Engineer: The target is the Tetracyclin repressor SlmA-like C-terminal domain-containing protein.

Target sequence: MTTAAAELETEVRRLRIRIISLTTAQLDEAAPPAASRRAAIREALTEFSQVGSEARPVPELADQNLADQVVVLLEHGLRSARTLPEPDRENRIDTLTEAAVRLRRTLA

Starting antibody Fv: VH: QITLKESGPTLVKPTQTLTLTCTVSGFSLDDDEVHWIRQPPGKALEWLGVIDHDGYKVYNAAFMSRLTITKDNSKNQVVLTMNNMDPVDTATYYCARITRGGSVFDYWGQGTLVTVSS VL: DIQMTQSPSSLSASVGDRVTITCKASQDLSNLLAWYQQKPGKAPKLLIYDASNRFTGVPDRFSGSGYGTDFTFTISSLQPEDIATYFCQQNVDEPYTFGQGTKLEIK

Backbone model:
Amino acid sequence: MTTAAAELETEVRRLRIRIISLTTAQLDEAAPPAASRRAAIREALTEFSQVGSEARPVPELADQNLADQVVVLLEHGLRSARTLPEPDRENRIDTLTEAAVRLRRTLA
Amino acid sequence: QITLKESGPTLVKPTQTLTLTCTVSGFSLDDDEVHWIRQPPGKALEWLGVIDHDGYKVYNAAFMSRLTITKDNSKNQVVLTMNNMDPVDTATYYCARITRGGSVFDYWGQGTLVTVSS
Amino acid sequence: DIQMTQSPSSLSASVGDRVTITCKASQDLSNLLAWYQQKPGKAPKLLIYDASNRFTGVPDRFSGSGYGTDFTFTISSLQPEDIATYFCQQNVDEPYTFGQGTKLEIK
């Protein structure tokens, strides 16, 4: 039933739903330790890239793209992890999952 | 193998503070998280809160002014504290582990009845 | 908070009947919905996750379907041991919220 990949896929779906439901005003609200929910999302995108995309720069796009950026980077990180031998594959996926859960709870 | 067990049952008077201890076995509080959920008689389950593996706490806003969740990893214990109890807080209280997918609760304690009455 | 509305609130059926219970969410859940069985005096038992996947050991007479806001739980041929309350849970976001339950009885 549950695998490391399945766990990350579930968190991707959760984050997408959460972020698309946020208004501009809600994105502007403080989300400690981040200055705002928007900032928290952008900081997390950088972290997702560091873990799963070799720290490639993440473009700063408009608010309506934030959910898609999260999905793209986490899904790419999952695909990248599948090329790794165990235990590195599972460790990478777990690292991405922990970052995704942290973001979702920061946005609550 | 995996078990959770709530302390109790407990009778408290209105305005008193409830303290429940969940003792876990078969998994580590360093790696996993424990949620508290209650069920008033004949009513829907209500999620109360969680403490995660790092010690971060998330509380249901409806209860957050009077709810505290703490843990002691070395004792395999998670503790729920709820201040200012009222008869409407009478319920069966459960601790539960969420699945690794983070989706659903696959392991529950047997539940403990908390009665709030004069 | 995401509101979960379940119908019917109670249901009486005969052994062998097909039973259907519905759950509606106040917002899009994608497929992040679970179904539980709860027998009197017992903790809930997980039956269905991700709207349609049976949890390990769950008999194949139990099934679920749906996506978005409208979800259906079905028992294809009711058995005497299926007397319980059934309820849905959204697992999109904390606080996790639950349907009020459908109490199922045998005629």
């Amino acid at each position: 039933m549950t695998t490391a990949a399945a766990e990350l896929e579930t968190e991707v779906r959760r984050l997408r739903i959460r972020i698309i439901s946020l208004t501009t005003a809600q994105l502007d609200e403080a989300a400690p330790p981040a200055a705002s929910r928007r900032a928290a999302i952008r900081e997390a995108l950088t972290e997702f890239s560091q873990v799963g995309s070799e720290a490639r720069p993440v473009p700063e796009l408009a608010d309506q793209n934030l959910a898609d950026q999260v999905v793209v980077l986490l899904e790419h990180g999952l695909r990248s992890a599948r090329t790794l031998p165990e235990p590195d594959r599972e460790n990478r996926i777990d690292t991405l999952t922990e970052a995704a859960v942290r973001l979702r709870r920061t946005l609550a | 193998q995996i078990t959770l067990k709530e302390s109790g049952p407990t009778l408290v008077k209105p305005t008193q503070t409830l303290t429940l201890t969940c003792t876990v076995s078969g998994f580590s509080l360093d790696d996993d998280e424990v949620h508290w959920i209650r069920q008033p008689p004949g009513k829907a389950l209500e999620w109360l809160g969680v403490i995660d593996h790092d010690g971060y706490k998330v509380y249901n806003a409806a209860f957050m002014s009077r709810l505290t969740i703490t843990k002691d990893n070395s004792k395999n214990q998670v503790v729920l504290t709820m201040n200012n109890m009222d008869p409407v807080d009478t319920a069966t209280y459960y601790c539960a582990r969420i699945t690794r997918g983070g989706s659903v609760f696959d392991y529950w304690g047997q539940g403990t009845l908390v009665t709030v009455s004069s | 908070d995401i509101q979960m509305t379940q119908s019917p609130s109670s249901l009486s059926a005969s052994v062998g009947d097909r039973v259907t219970i519905t759950c509606k969410a106040s917002q899009d859940l994608s497929n992040l919905l679970a179904w539980y069985q709860q027998k009197p005096g017992k903790a809930p038992k997980l039956l269905i996750y991700d709207a349609s996947n049976r949890f390990t050991g769950v008999p194949d007479r139990f099934s679920g379907s749906g996506y978005g806001t409208d979800f259906t739980f079905t028992i294809s041929s009711l058995q005497p041991e299926d007397i319980a309350t059934y309820f849905c849970q959204q697992n999109v976001d904390e606080p996790y919220t639950f349907g009020q339950g459908t109490k199922l009885e045998i005629k």

Analyst: Every structure and binding outcome here is a computed prediction, not a measurement.

Engineer: Numbering each chain sequentially, with H: and L: for the antibody's heavy and light chains, what does L:Asn91Tyr do?

Analyst: The asparagine, in CDR-L3, has a backbone hydrogen bond with target Arg14. Predicted binding is about the same. Tyrosine keeps that bond, though contacts elsewhere with target Glu7, Arg13 and Arg105 disappear. The start remains the best design so far.

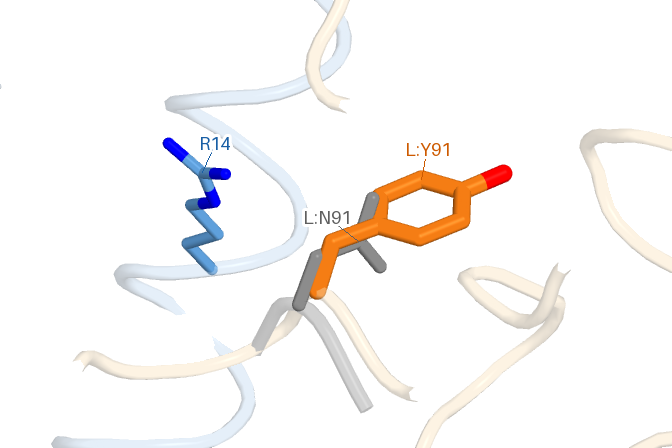
L:Asn91Tyr beside target Arg14, with the old side chain gray, the new one orange and target residues blue. Each close-up shows one of several predicted models, with close polar atoms joined by dashes; the description keeps to bonds found in a majority of the models.

Engineer: What about L:Tyr49Phe, in the framework?

Analyst: The tyrosine rests against target Met1. The mutation is predicted to be harmless. Phenylalanine makes no lasting contact, suggesting that this packing contributes little.

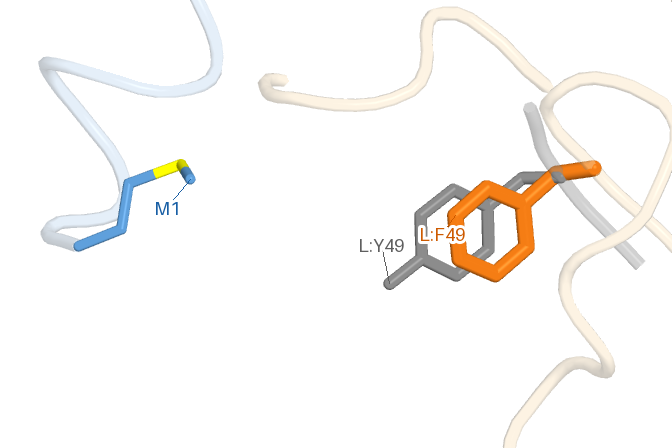
L:Tyr49Phe with target Met1.

Engineer: And L:Gln27Glu, in CDR-L1?

Analyst: The glutamine has no stable partner on the target, and predicted binding hardly moves. Glutamate finds none either, so its charge is probably too remote to matter.

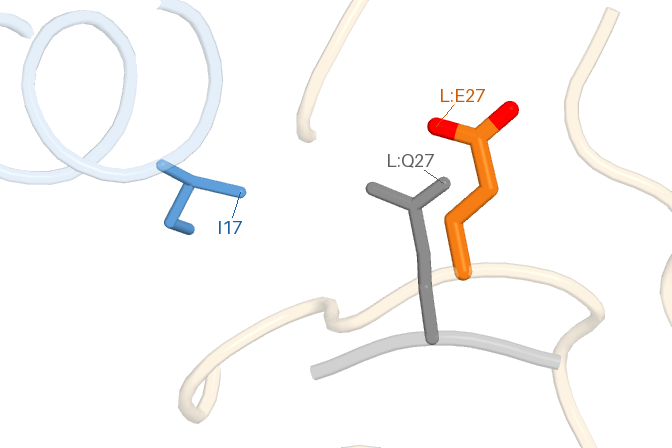
L:Gln27Glu with target Ile17.

Engineer: How does H:Val58Ile fare?

Analyst: This CDR-H2 valine lies against target Arg105. The mutation is predicted to be neutral. Isoleucine keeps the contact, its extra carbon apparently adding little.

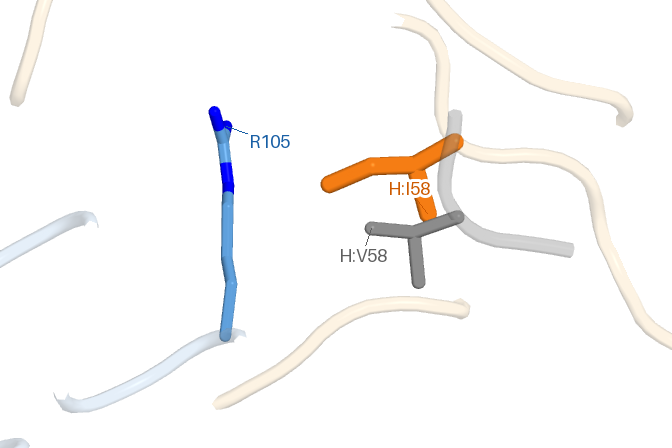
H:Val58Ile beside target Arg105.

Engineer: What happens with H:Thr99Ala, in CDR-H3?

Analyst: The threonine touches target Met1. Predicted binding stays level. Alanine gives up the contact, another hint that it is dispensable.

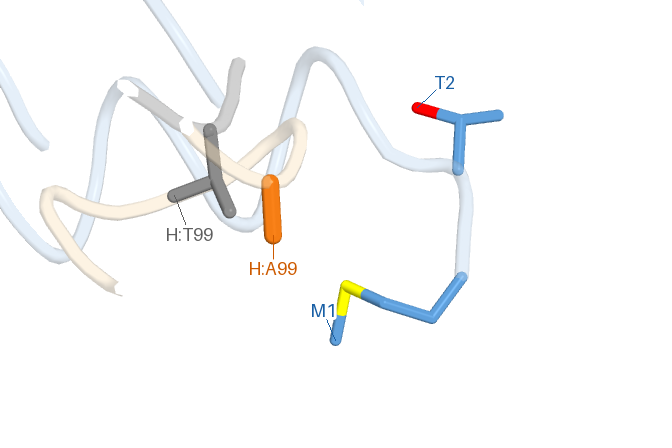
H:Thr99Ala with target Met1 and Thr2.

Engineer: And L:Asn31Asp?

Analyst: This CDR-L1 asparagine hydrogen-bonds to target Arg13. Predicted binding is essentially unchanged. Aspartate forms a salt bridge instead, but the cost of stripping water from the charges may cancel the attraction.

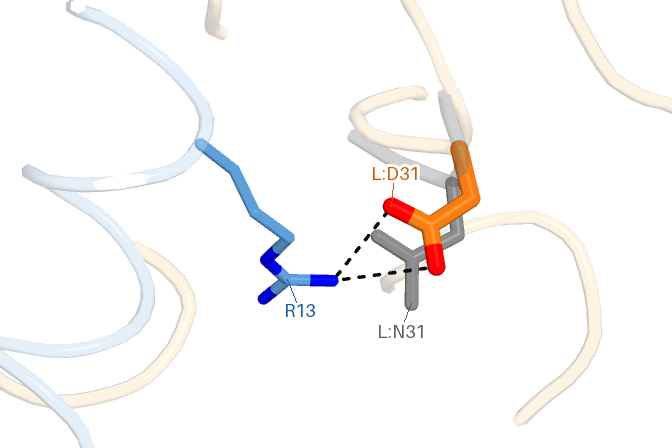
L:Asn31Asp beside target Arg13.

Engineer: Next door, what does L:Leu32Trp do?

Analyst: The leucine leans on target Arg13. The mutation is predicted to weaken binding greatly. No reliable bound arrangement emerges, so there are no contacts to interpret; the double ring may simply be too bulky.

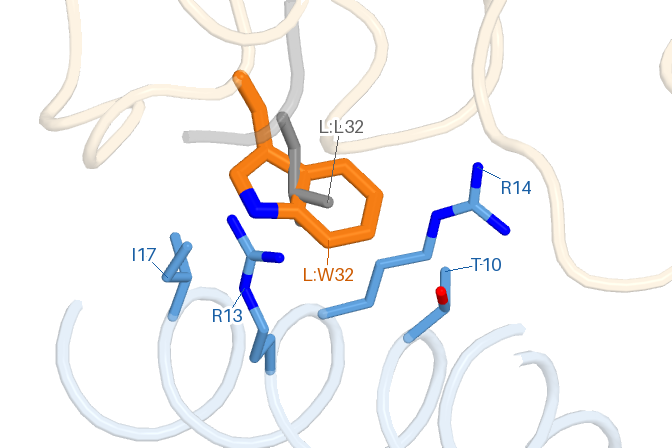
L:Leu32Trp with target Thr10, Arg13, Arg14 and Ile17.

Engineer: How about L:Ser30Ile?

Analyst: The serine only grazes target Arg13 and Ile17. Predicted binding is comparable. Isoleucine packs against both, but L:Asn31 and L:Leu32 lose hold of target Arg13, and H:Asp52 loses its salt bridge to target Arg105. Gains and losses plausibly balance.

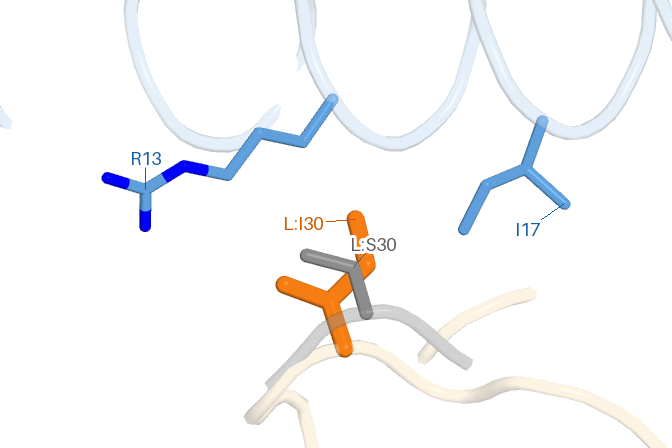
L:Ser30Ile beside target Arg13 and Ile17.

Engineer: And L:Ser30Gln, replacing the same lightly touching serine?

Analyst: That is predicted to be neutral. Glutamine reaches target Ile17 and L:Asp93 settles against target Arg104, while L:Asn31 loses its hydrogen bond. It looks like another even trade.

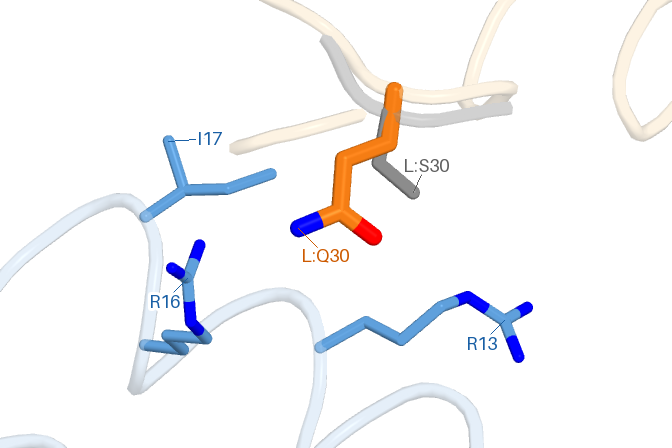
L:Ser30Gln with target Arg13, Arg16 and Ile17.

Engineer: What if L:Asn31Trp replaces the asparagine bonded to target Arg13?

Analyst: Predicted binding barely changes. Both tryptophan and L:Ser30 now lie against that arginine, perhaps compensating for the loss of the hydrogen bond and of its salt bridge with L:Asp50.

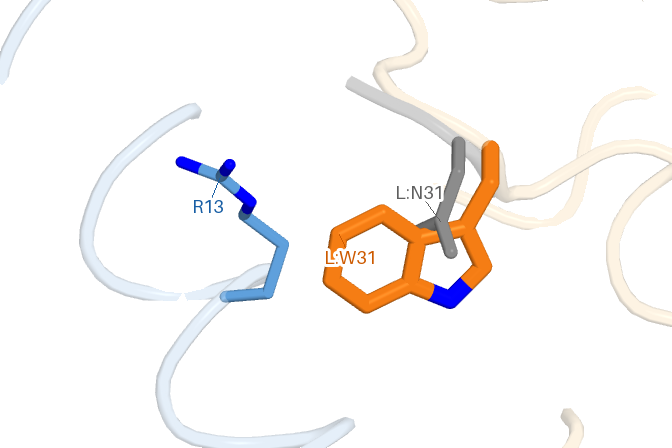
L:Asn31Trp beside target Arg13.

Engineer: And L:Leu32Glu, where leucine rests on target Arg13?

Analyst: Predicted binding is weaker. Glutamate forms a salt bridge with the arginine, but L:Asp50 loses its own. The mutant seems to swap one ion pair for another while sacrificing hydrophobic surface.

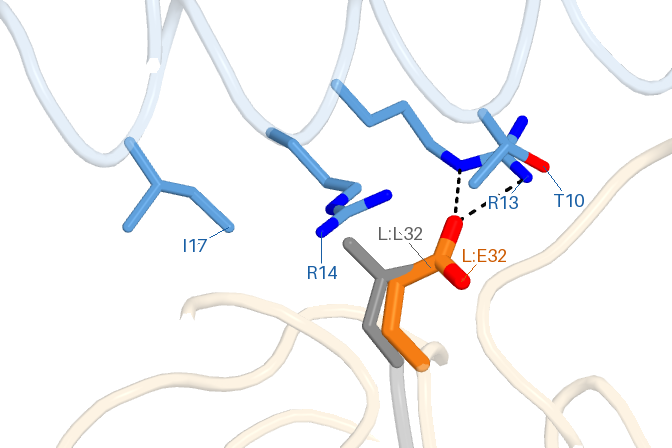
L:Leu32Glu with target Thr10, Arg13, Arg14 and Ile17.

Engineer: What does L:Val92Asp do in CDR-L3?

Analyst: The valine sits against target Ile17. The mutation is predicted to be very harmful. The mutant cannot be placed on the target with confidence, but a charge facing a hydrophobic side chain is a likely cause. The start is still the best design so far.

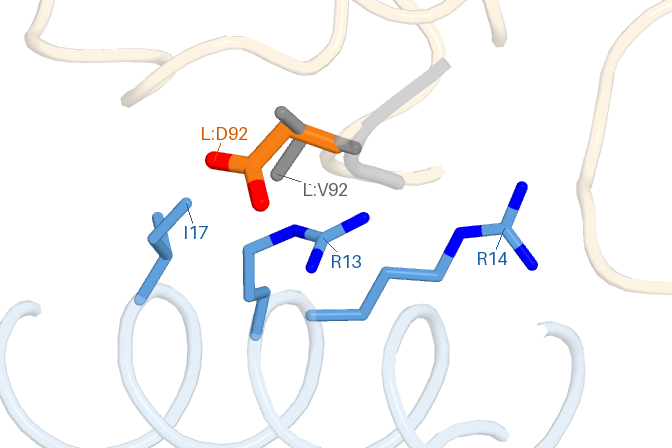
L:Val92Asp laid onto the earlier design's pose, with target Arg13, Arg14 and Ile17.

Engineer: And L:Asp93Phe?

Analyst: The aspartate forms a salt bridge with target Arg18. The mutation is predicted to strengthen binding, making this the best design so far. Phenylalanine packs against target Arg18 and Arg104. Target Arg14 gains packing from L:Val92 and a backbone hydrogen bond with H:Gly101, and L:Glu94 presses against target Arg105. Meanwhile, H:Asp52 and H:Arg100 lose their salt bridges. Arginine offers a flat charged group and a hydrocarbon stem, both good partners for a ring, so the added packing probably outweighs the lost ion pairs.

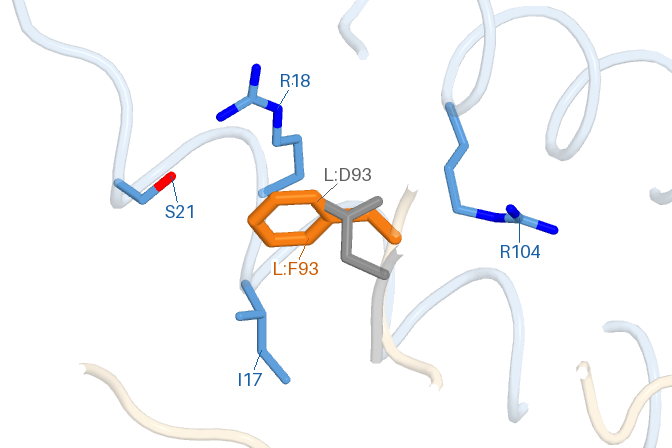
L:Asp93Phe with target Ile17, Arg18, Ser21 and Arg104.

Engineer: Keeping L:Phe93, what does L:Leu32Phe do?

Analyst: In this design the leucine merely brushes target Thr10, Arg13 and Arg14. The mutation is predicted to boost binding and is carried forward. Phenylalanine lies against those residues and target Ile17. H:Asp54 gains a salt bridge to target Arg102 and L:Asn31 a hydrogen bond to target Arg13, though the H:Gly101 bond goes. A single nonpolar ring may cover this helix face better than leucine, without tryptophan's bulk or glutamate's charge, although those mutants lack L:Phe93.

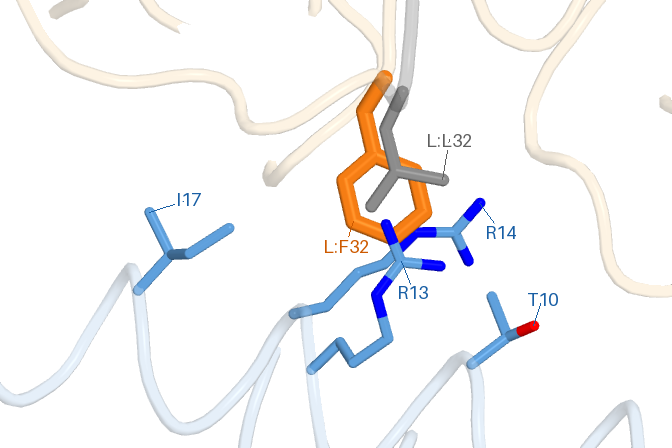
L:Leu32Phe with target Thr10, Arg13, Arg14 and Ile17.

Engineer: From that design, how does L:Phe93Tyr fare?

Analyst: The phenylalanine contacts target Arg18 and Arg104. Predicted binding is much the same, so L:Phe93 stays. Tyrosine preserves the packing and hydrogen-bonds to target Arg18, and the H:Gly101 bond returns. The ring itself seems to be what counts.

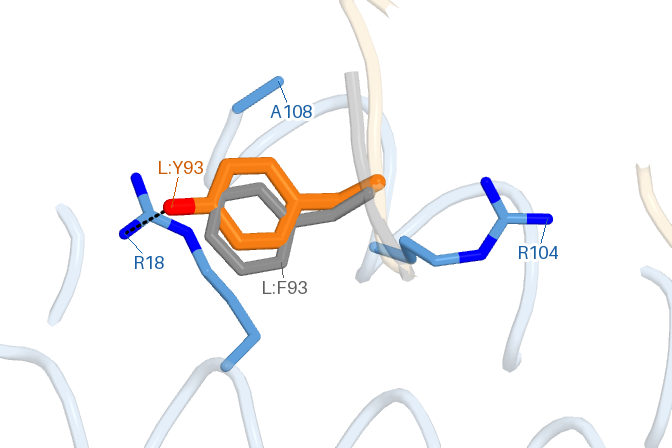
L:Phe93Tyr with target Arg18, Arg104 and Ala108.

Engineer: What about L:Asn91Tyr, with both phenylalanines present?

Analyst: The asparagine still has its backbone hydrogen bond with target Arg14. Predicted binding is stronger, and this mutant becomes the best design so far. Tyrosine retains the bond, and L:Val92 gains a backbone bond with the same arginine. L:Phe93 reaches target Ser21 and H:Tyr56 hydrogen-bonds to target Thr106, while L:Tyr96 loses its bond to target Arg104. The tyrosine's own contact doesn't explain the gain. Since the mutation is neutral in the starting design, it may help neighbors settle once the phenylalanines are in place.

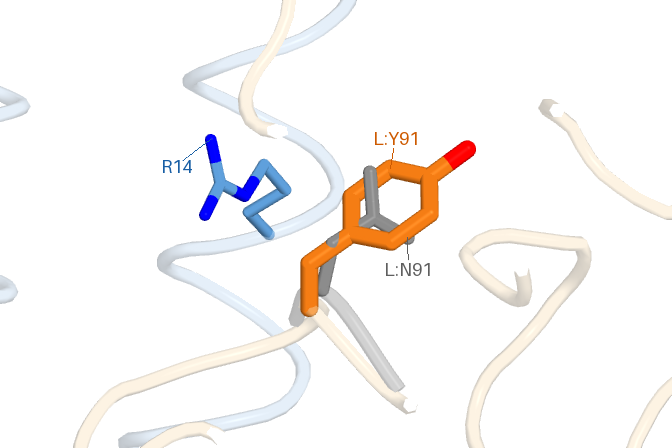
L:Asn91Tyr beside target Arg14.

Engineer: And L:Leu29Ile on top of that?

Analyst: This CDR-L1 leucine scarcely reaches target Ile17. Predicted binding holds steady, and leucine stays. Isoleucine is equally peripheral, which probably explains the indifference.

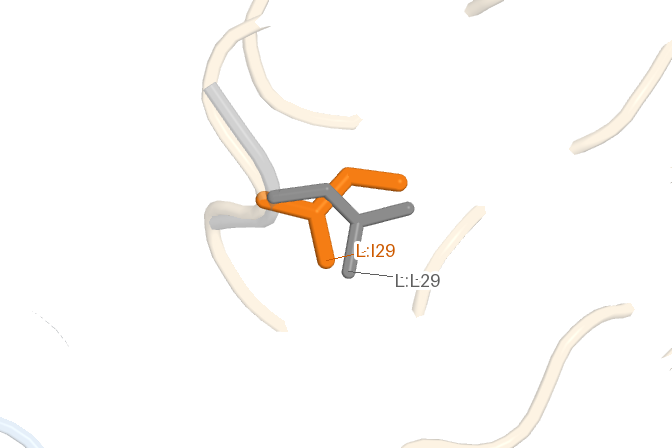
L:Leu29Ile, with no target residue close enough to draw.

Engineer: Which design is best overall?

Analyst: The one combining L:Leu32Phe, L:Asn91Tyr and L:Asp93Phe. Its predicted binding is far stronger than the start's, and its interface is modelled with confidence.

Its sequence: VH: QITLKESGPTLVKPTQTLTLTCTVSGFSLDDDEVHWIRQPPGKALEWLGVIDHDGYKVYNAAFMSRLTITKDNSKNQVVLTMNNMDPVDTATYYCARITRGGSVFDYWGQGTLVTVSS VL: DIQMTQSPSSLSASVGDRVTITCKASQDLSNFLAWYQQKPGKAPKLLIYDASNRFTGVPDRFSGSGYGTDFTFTISSLQPEDIATYFCQQYVFEPYTFGQGTKLEIK

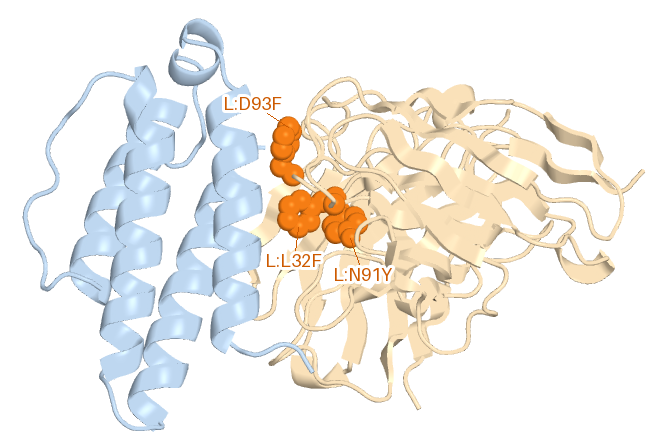
The whole final complex, with the target pale blue, the binder pale orange and side chains that differ from the start as orange spheres.

Engineer: So what does this target want from a binder?

Analyst: The predictions favor aromatic packing on its arginine-rich helices. That means L:Phe32 across target Thr10, Arg13, Arg14 and Ile17, and phenylalanine or tyrosine at L:93 against target Arg18 and Arg104. Alongside the phenylalanines they prefer L:Tyr91, with nonpolar L:Val92 on target Ile17.

Acidic residues surround this patch in the model: H:Glu33 pairs with target Arg105, H:Asp52 and H:Asp54 with target Arg102, and L:Glu94 with target Arg104 and Arg105, though no mutant tests them directly. The substitutions at L:27, L:29, L:30, L:31, L:49, H:58 and H:99 make little predicted difference.

The predictions argue against tryptophan or glutamate at L:32 and aspartate at L:92. Despite the site's positive charge, none of the added acidic residues improves predicted binding, whereas well-fitted rings do.